# Editing a nanobody against a Marinilactibacillus DUF2922 protein

The starting design is a nanobody modelled against a DUF2922 domain-containing protein from Marinilactibacillus. Its CDR1 and CDR2 loops lie along a target strand, CDR3 reaches across to a helix, and framework residues meet a neighbouring loop. Every structure and outcome here is computed, and none comes from an experiment.

Target sequence: MSTTLELRFKTGEGKSKTLGISQPVMGLDSEVVEAAMQKVVDQNMFEKEGVNLFESIKGARYVTRTVDELFETE

Starting nanobody: QVQLVESGGGLVQAGGSLRLSCAASERTSISGIMGWFRQAPGKEREFVAAIFWDDGETDYADSVKGRFTISRDNNKNTISLQMNSLKPEDTAVYYCAALRLVLSSGRLYSPPHWGQGTQVTVSS

Predicted starting complex, target first:
């Protein structure tokens, strides 16, 4: 079982980009997460040919994946 | 507290190859985005390539697409830039860059980090 905190952004072209955090602290306050994402937006560090990769905030979510292995050789 | 150290620059003939490396001094818990920028004399710094640490998604400037490959080595906290089919216009100082994001307690992200740069010169 693994959990990722996905910080979801829109690019300057309206497409989606996600910063994933593996093994995140659970139960983070949404206001704390949003403030951190806003700092990423304000930094504007990663601009590709005039298009910001992190132009605005789209959302944040915890994504948990589990694997039930039915079969494996060896 | 994170320091980025580039290596692998040098002089190479047009058509040749170089491999740049960038090592992060420490990585405690998370991914972010790392990448390469370059600056030729008299020009503005421009984006070259980036890799998203968590899922390995990559992005490239159109001018290097198909010739340069960014990769990561999770075991060494290192990214690399394999540069093939080099042209004189690729001559520049290449900078490693990182945007580290740490969500723990009150520290939600670190300021962006830049390396010192490594010179790449492609002779015609």
């Amino acid at each position: 079982m693994s959990t990722t905190l996905e910080l979801r952004f829109k690019t300057g072209e309206g497409k989606s980009k996600t910063l994933g955090i593996s093994q995140p602290v659970m139960g983070l306050d949404s206001e704390v997460v949003e403030a951190a994402m806003q700092k990423v937006v304000d930094q504007n560090m990663f601009e590709k040919e005039g298009v910001n990769l992190f132009e605005s905030i789209k959302g944040a979510r915890y994504v948990t994946r589990t694997v039930d292995e039915l079969f494996e050789t060896e | 507290q994170v320091q980025l150290v580039e290596s692998g620059g040098g002089l190479v003939q047009a058509g040749g190859s170089l491999r740049l490396s960038c090592a992060a001094s420490e990585r405690t818990s998370i991914s972010g985005i790392m990448g390469w920028f370059r600056q030729a004399p008299g020009k503005e710094r421009e984006f070259v390539a980036a890799i998203f640490w968590d899922d390995g998604e990559t992005d490239y400037a159109d001018s290097v697409k198909g010739r340069f490959t960014i990769s990561r080595d999770n075991n060494k906290n290192t990214i690399s830039l394999q540069m093939n089919s080099l042209k004189p216009e690729d001559t520049a100082v290449y900078y490693c860059a990182a945007l580290r994001l740490v969500l723990s307690s009150g520290r939600l992200y670190s300021p962006p980090h830049w390396g010192q740069g490594t010179q790449v010169t492609v002779s015609s």

Residues are numbered sequentially along each chain, not by an antibody scheme. The starting design is the first lead.

## 1. G35→R

The binder's G35, in CDR1, only grazes target F46. Is the nanobody predicted to be a worse binder with arginine here?

Yes, far worse. No reliable bound arrangement emerges, probably because a long, charged side chain cannot fit where glycine sat.

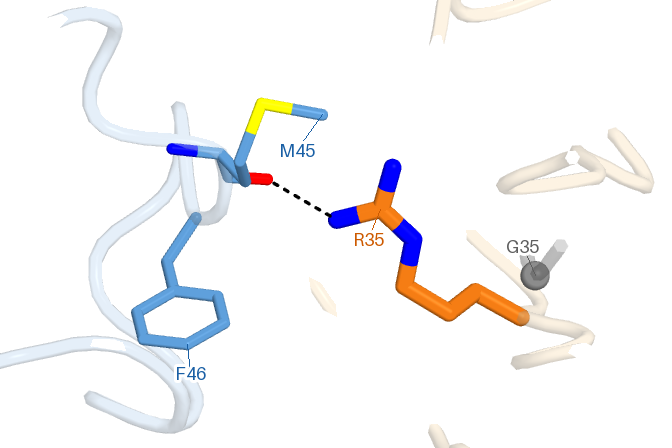
G35→R beside target M45 and F46, with the old side chain in gray, the new one in orange and target residues in blue. Only one of the repeated predictions is pictured each time, with dashes for its possible hydrogen bonds; a bond that most other predictions lack is treated as absent in the text.

## 2. L101→F

In CDR3, L101 rests against target L7, L19 and I21. Does phenylalanine leave predicted binding intact?

Yes, and it improves it. F101 keeps those partners and reaches target V40, while binder S110 gains a hydrogen bond to the backbone of target A36. The ring likely fills this hydrophobic patch more completely. The variant becomes the current lead.

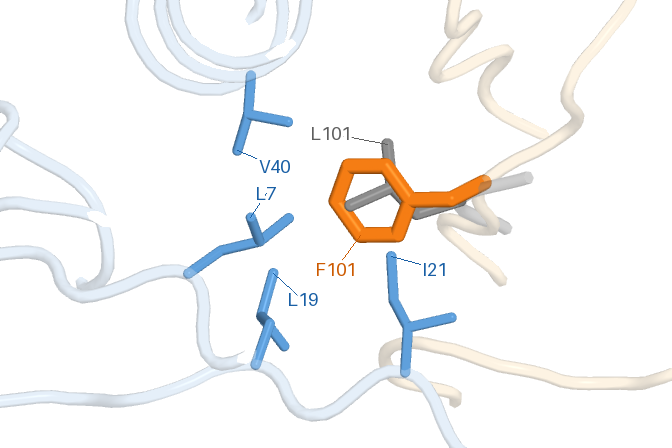
L101→F with target L7, L19, I21 and V40.

## 3. A98→F

The binder's A98 brushes target M45. Does phenylalanine here gain or lose predicted affinity against the current lead?

It loses a great deal. F98 finds no stable partner, and although some contacts form elsewhere, polar links to target K17, E49 and A36 disappear. The added bulk may shift how the nanobody sits.

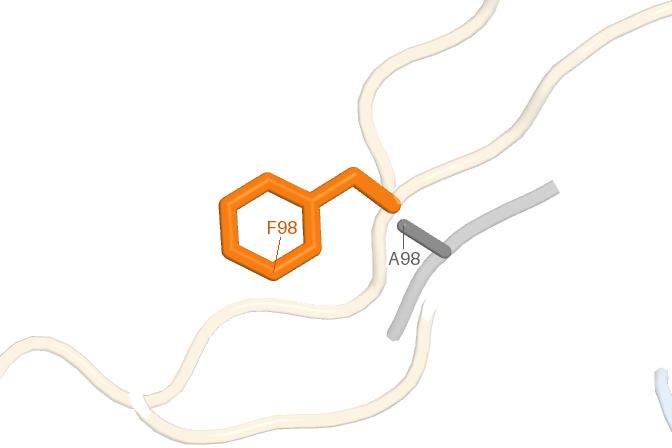
A98→F, with no target residue close enough to draw.

## 4. P112→N

CDR3's P112 lies against target Q43 and M45. Does asparagine make a worse binder in the model?

Yes, much worse. N112 keeps both neighbours and hydrogen-bonds to Q43, but CDR2's polar contacts rearrange. Proline's rigidity may be worth more than the new bond.

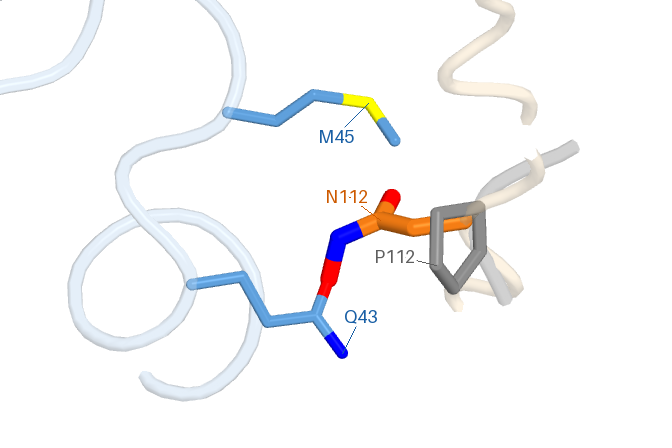
P112→N with target Q43 and M45.

## 5. I33→P

In CDR1, I33 nestles among target L19, F46 and F54. Is binding expected to survive a change to proline?

No, it is severely impaired, and the model settles on no convincing complex. Proline probably both distorts the backbone and fills this hydrophobic site poorly.

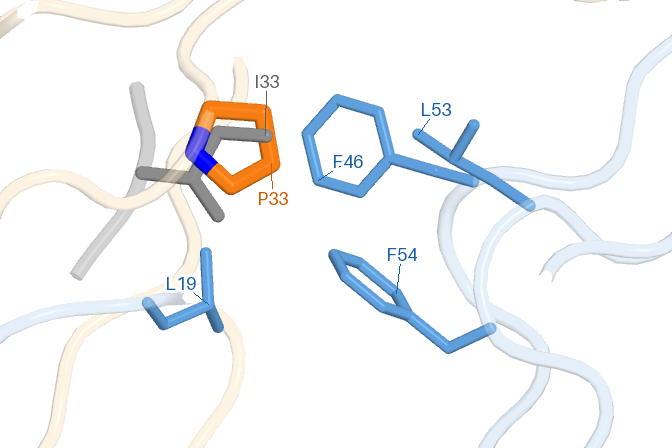
I33→P with target L19, F46, L53 and F54.

## 6. L108→Y

CDR3's L108 leans on A36 of the target helix. Does tyrosine raise or lower computed affinity?

It lowers it. Y108 hardly reaches A36, suggesting that the larger, flat side chain fits less well than leucine.

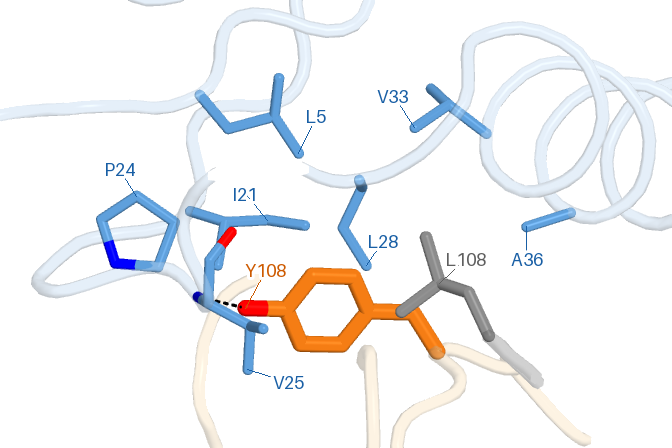
L108→Y with target L5, I21, P24, V25, L28, V33 and A36.

## 7. A97→R

The binder's A97 makes only glancing contact with target M45 and F46. Is the arginine variant predicted to bind worse than the current lead?

Yes, by a wide margin. R97 meets M45, but binder D59 loses its salt bridge to target K17, and CDR3 lets go of target V25 and the A36 backbone. Accommodating arginine seems to disturb distant contacts.

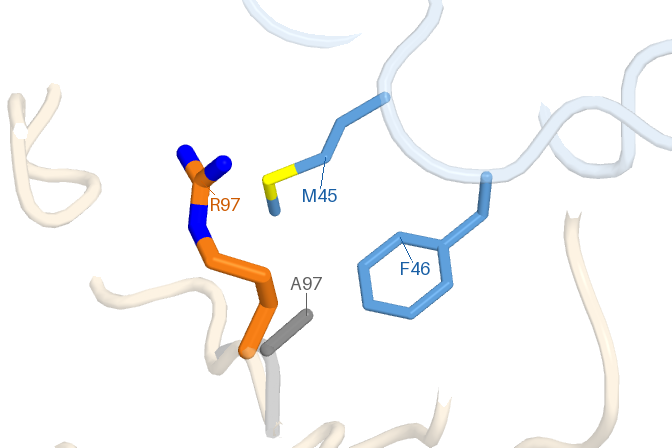
A97→R with target M45 and F46.

## 8. I33→V

Valine is one carbon shorter than the binder's I33, which touches target L19, F46 and F54. Does modelled binding stay intact?

No, it weakens. V33 keeps the same partners but presumably fits less snugly. Binder K65 also ends up near the like charge of target K48.

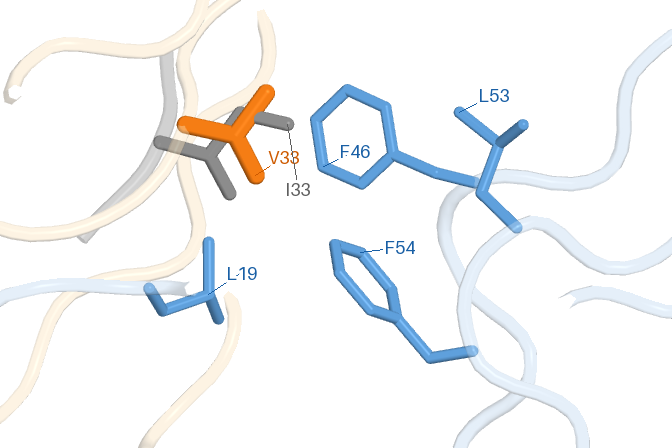
I33→V with target L19, F46, L53 and F54.

## 9. L108→I

Isoleucine rearranges the atoms of the binder's L108, next to target A36. Is affinity predicted to rise or fall?

It falls. I108 touches target V32 and V33 as well as A36, but binder S110 loses its bond to the A36 backbone. Branching nearer the main chain may nudge the loop out of place.

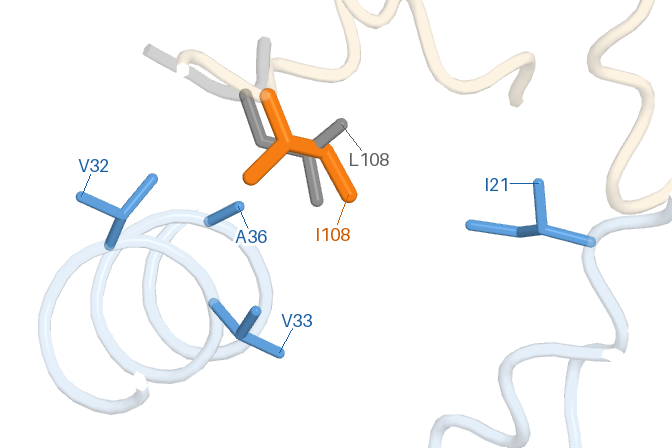
L108→I with target I21, V32, V33 and A36.

## 10. L103→F

In the current lead, CDR3's L103 sits against target V25 and L28. Would phenylalanine be expected to make a worse binder?

No, it binds better. F103 has the same partners, so a broader hydrophobic face over this loop is a plausible reason. This variant takes over as the current lead.

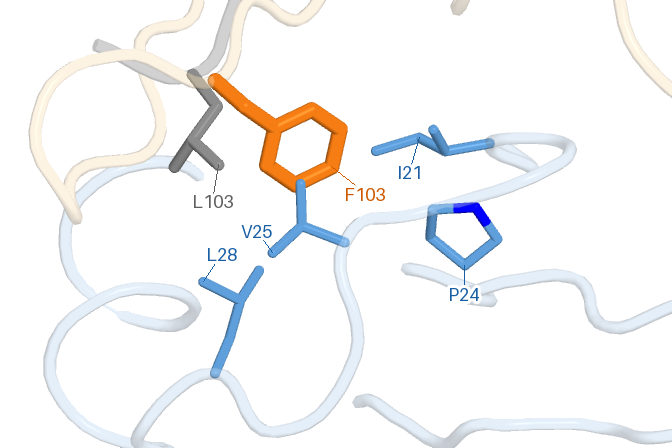
L103→F with target I21, P24, V25 and L28.

## 11. D54→N

CDR2's D54 touches target G20 and hydrogen-bonds to target S22. Does neutral asparagine preserve predicted binding?

Yes, it is essentially untouched. N54 stays against G20 without the S22 bond, so neither that bond nor the charge seems essential. The current lead stands.

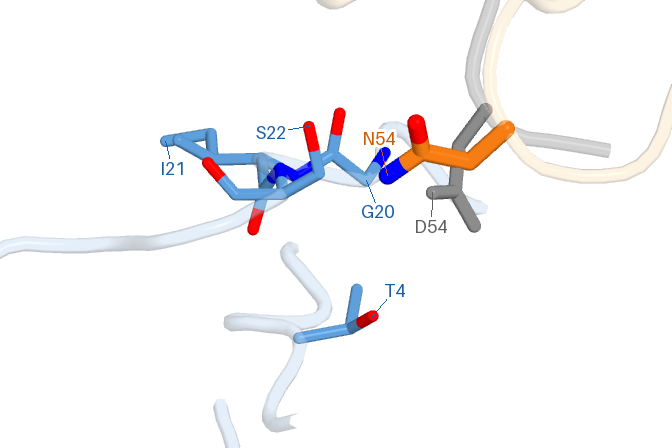
D54→N with target T4, G20, I21 and S22.

## 12. S110→P

The binder's S110 hydrogen-bonds to the backbone of target A36 and, through its own backbone, to target Q43. Does proline gain or lose modelled affinity?

It loses heavily, leaving no dependable binding pose. Proline has neither a hydroxyl nor a backbone NH, which likely removes this attachment to the helix.

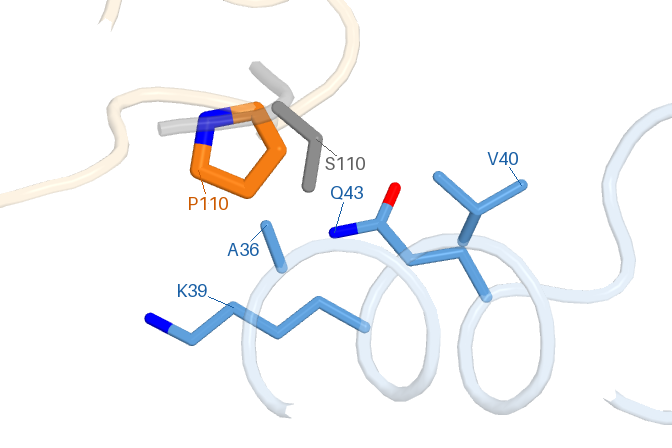
S110→P with target A36, K39, V40 and Q43.

## 13. S110→D

Aspartate is another replacement for the binder serine linked to target A36 and Q43. Is the predicted result a worse binder?

Yes, far worse. D110 makes no lasting contact, and new hydrophobic contacts elsewhere do not compensate. A carboxylate cannot donate a hydrogen bond to a backbone carbonyl, which may explain the loss.

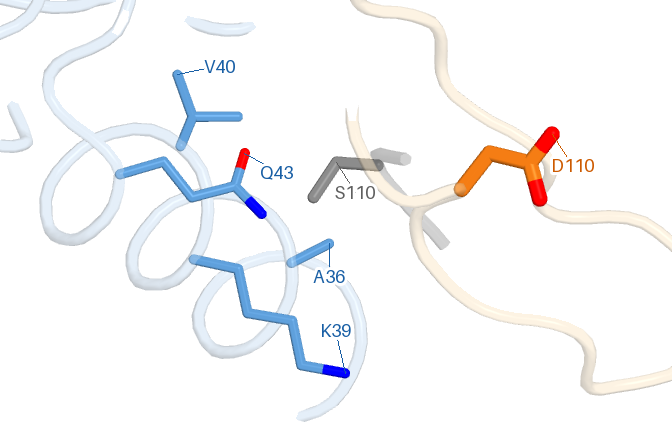
S110→D with target A36, K39, V40 and Q43.

## 14. L108→D

This edit puts a negative charge at the binder's L108, against target A36. Does computed binding hold up?

No, it drops sharply. D108 forms a salt bridge with target K39, but binder S110 loses its bonds to the helix, and binder D59 its bridge to target K17. The new ion pair apparently cannot replace leucine's fit.

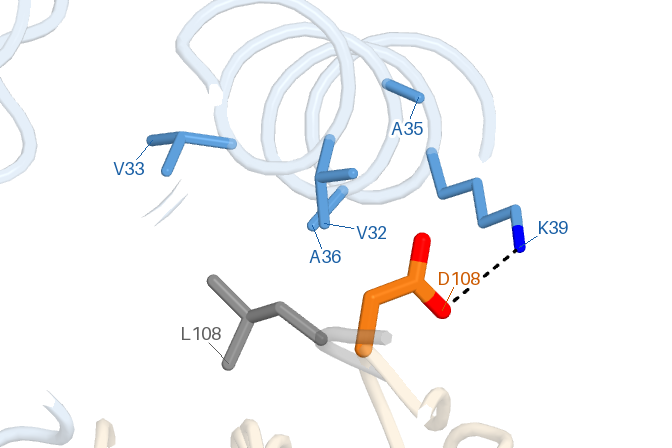
L108→D with target V32, V33, A35, A36 and K39.

## 15. G32→S/L99→A

The binder's G32 skims target L19 and G20, while its L99 contacts target V40. Does this pair of edits gain or lose predicted affinity?

It loses a lot, and no credible complex forms. Serine could crowd the strand, or alanine could leave a cavity, but the effects cannot be separated.

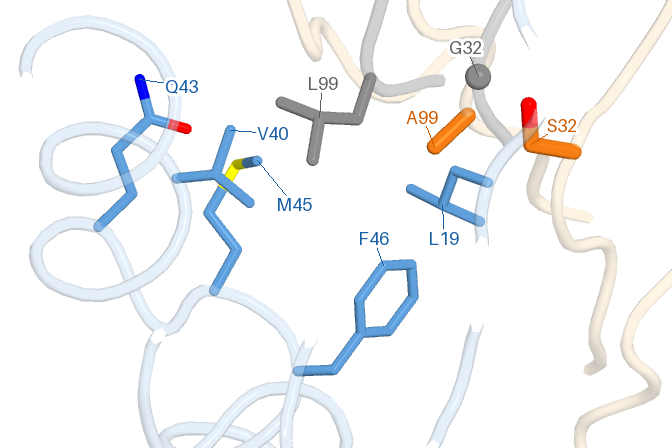
G32→S/L99→A with target L19, V40, Q43, M45 and F46.

## 16. S31→I/D54→N

The binder's S31 has no consistent target contact, and its D54 meets target G20 and S22. Is the combined variant a worse binder in the model?

No, it binds better and becomes the current lead. I31 just reaches G20, N54 stays against it, and binder I30 and L108 gain contact with target I21, though binder F47 leaves target F46. Since D54→N alone changed little, S31→I probably drives the gain, perhaps by settling the loops around I21.

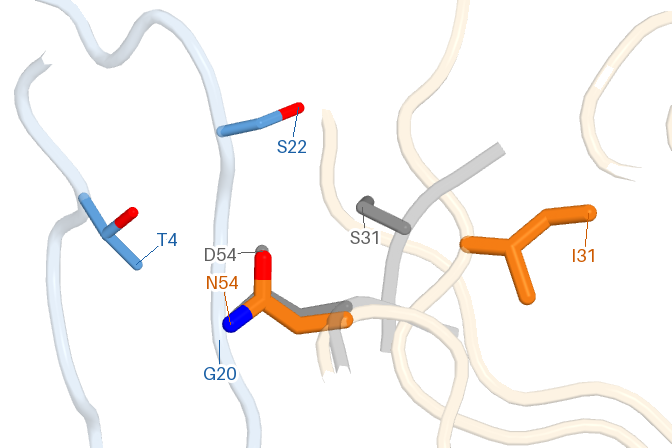
S31→I/D54→N with target T4, G20 and S22.

## 17. F52→I

CDR2's F52 covers target K17, T18, L19 and F54. Does isoleucine leave predicted binding intact?

Yes, it is about the same. I52 retains only K17 and L19, suggesting that the ring's extra reach adds little. The current lead is kept.

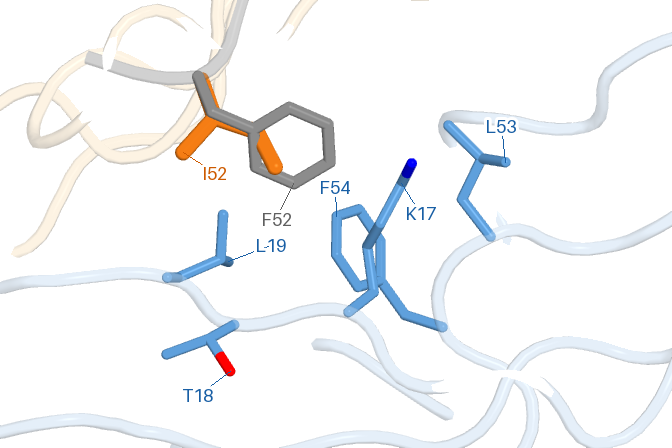
F52→I with target K17, T18, L19, L53 and F54.

## 18. I30→Y/F52→T

The binder's I30 touches target I21, and its F52 spans target K17, T18, L19 and F54. Is affinity expected to rise or fall with tyrosine and threonine in their places?

Neither: it is roughly conserved, and the edits are not carried forward. Y30 keeps I21 and hydrogen-bonds to the backbone of target Q23, while T52 trades packing for a hydrogen bond to K17. Gains and losses may cancel.

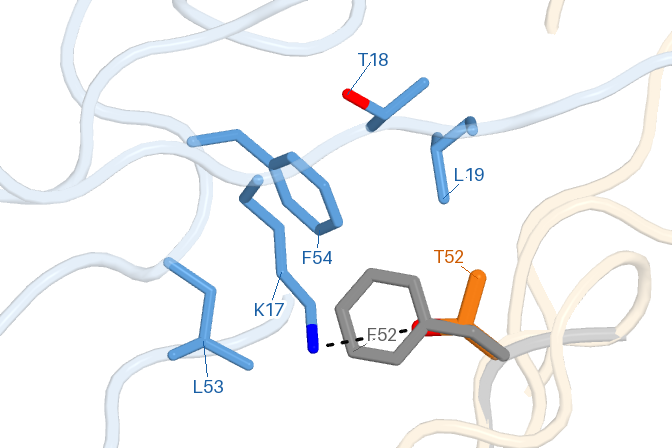
F52→T with target K17, T18, L19, L53 and F54.

## What the predictions favor

The best design carries S31→I/D54→N/L101→F/L103→F. It is predicted to bind far better than the start, with a confidently modelled interface.

Final nanobody: QVQLVESGGGLVQAGGSLRLSCAASERTSIIGIMGWFRQAPGKEREFVAAIFWNDGETDYADSVKGRFTISRDNNKNTISLQMNSLKPEDTAVYYCAALRFVFSSGRLYSPPHWGQGTQVTVSS

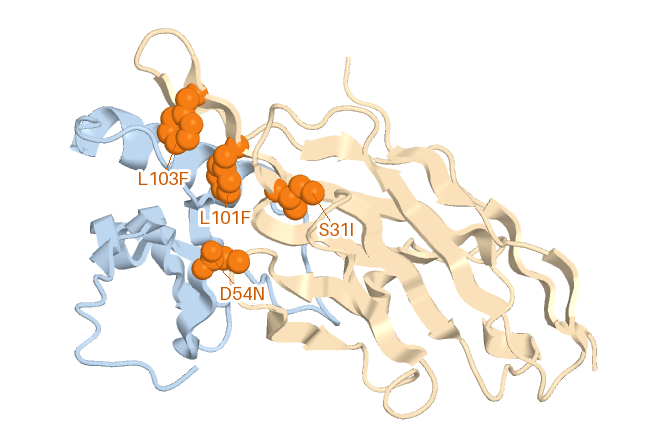
The final complex, with the target pale blue, the binder pale orange and side chains that differ from the start as orange spheres.

The predictions favor well-fitted hydrophobic side chains. Phenylalanine suits binder position 101, against target L7, L19, I21 and V40, and position 103, over target V25 and L28. Isoleucine is preferred at binder 33, among target L19, F46 and F54, and probably at 31.

Along the target helix, the model favors keeping binder L108 for its shape, S110 for its hydrogen bonds and P112, probably for its rigidity. Binder positions 52 and 54 are more forgiving. Salt bridges from binder E57 and D59 to target K17, and from D59 to target K48, remain in the final design, though neither residue was edited.

The predictions argue against bulky side chains at binder 35, 97 and 98, proline at 33 or 110, aspartate at 108 or 110, and the G32→S/L99→A pair. On this target, a new hydrogen bond or salt bridge is not expected to pay for disturbing the fit around it.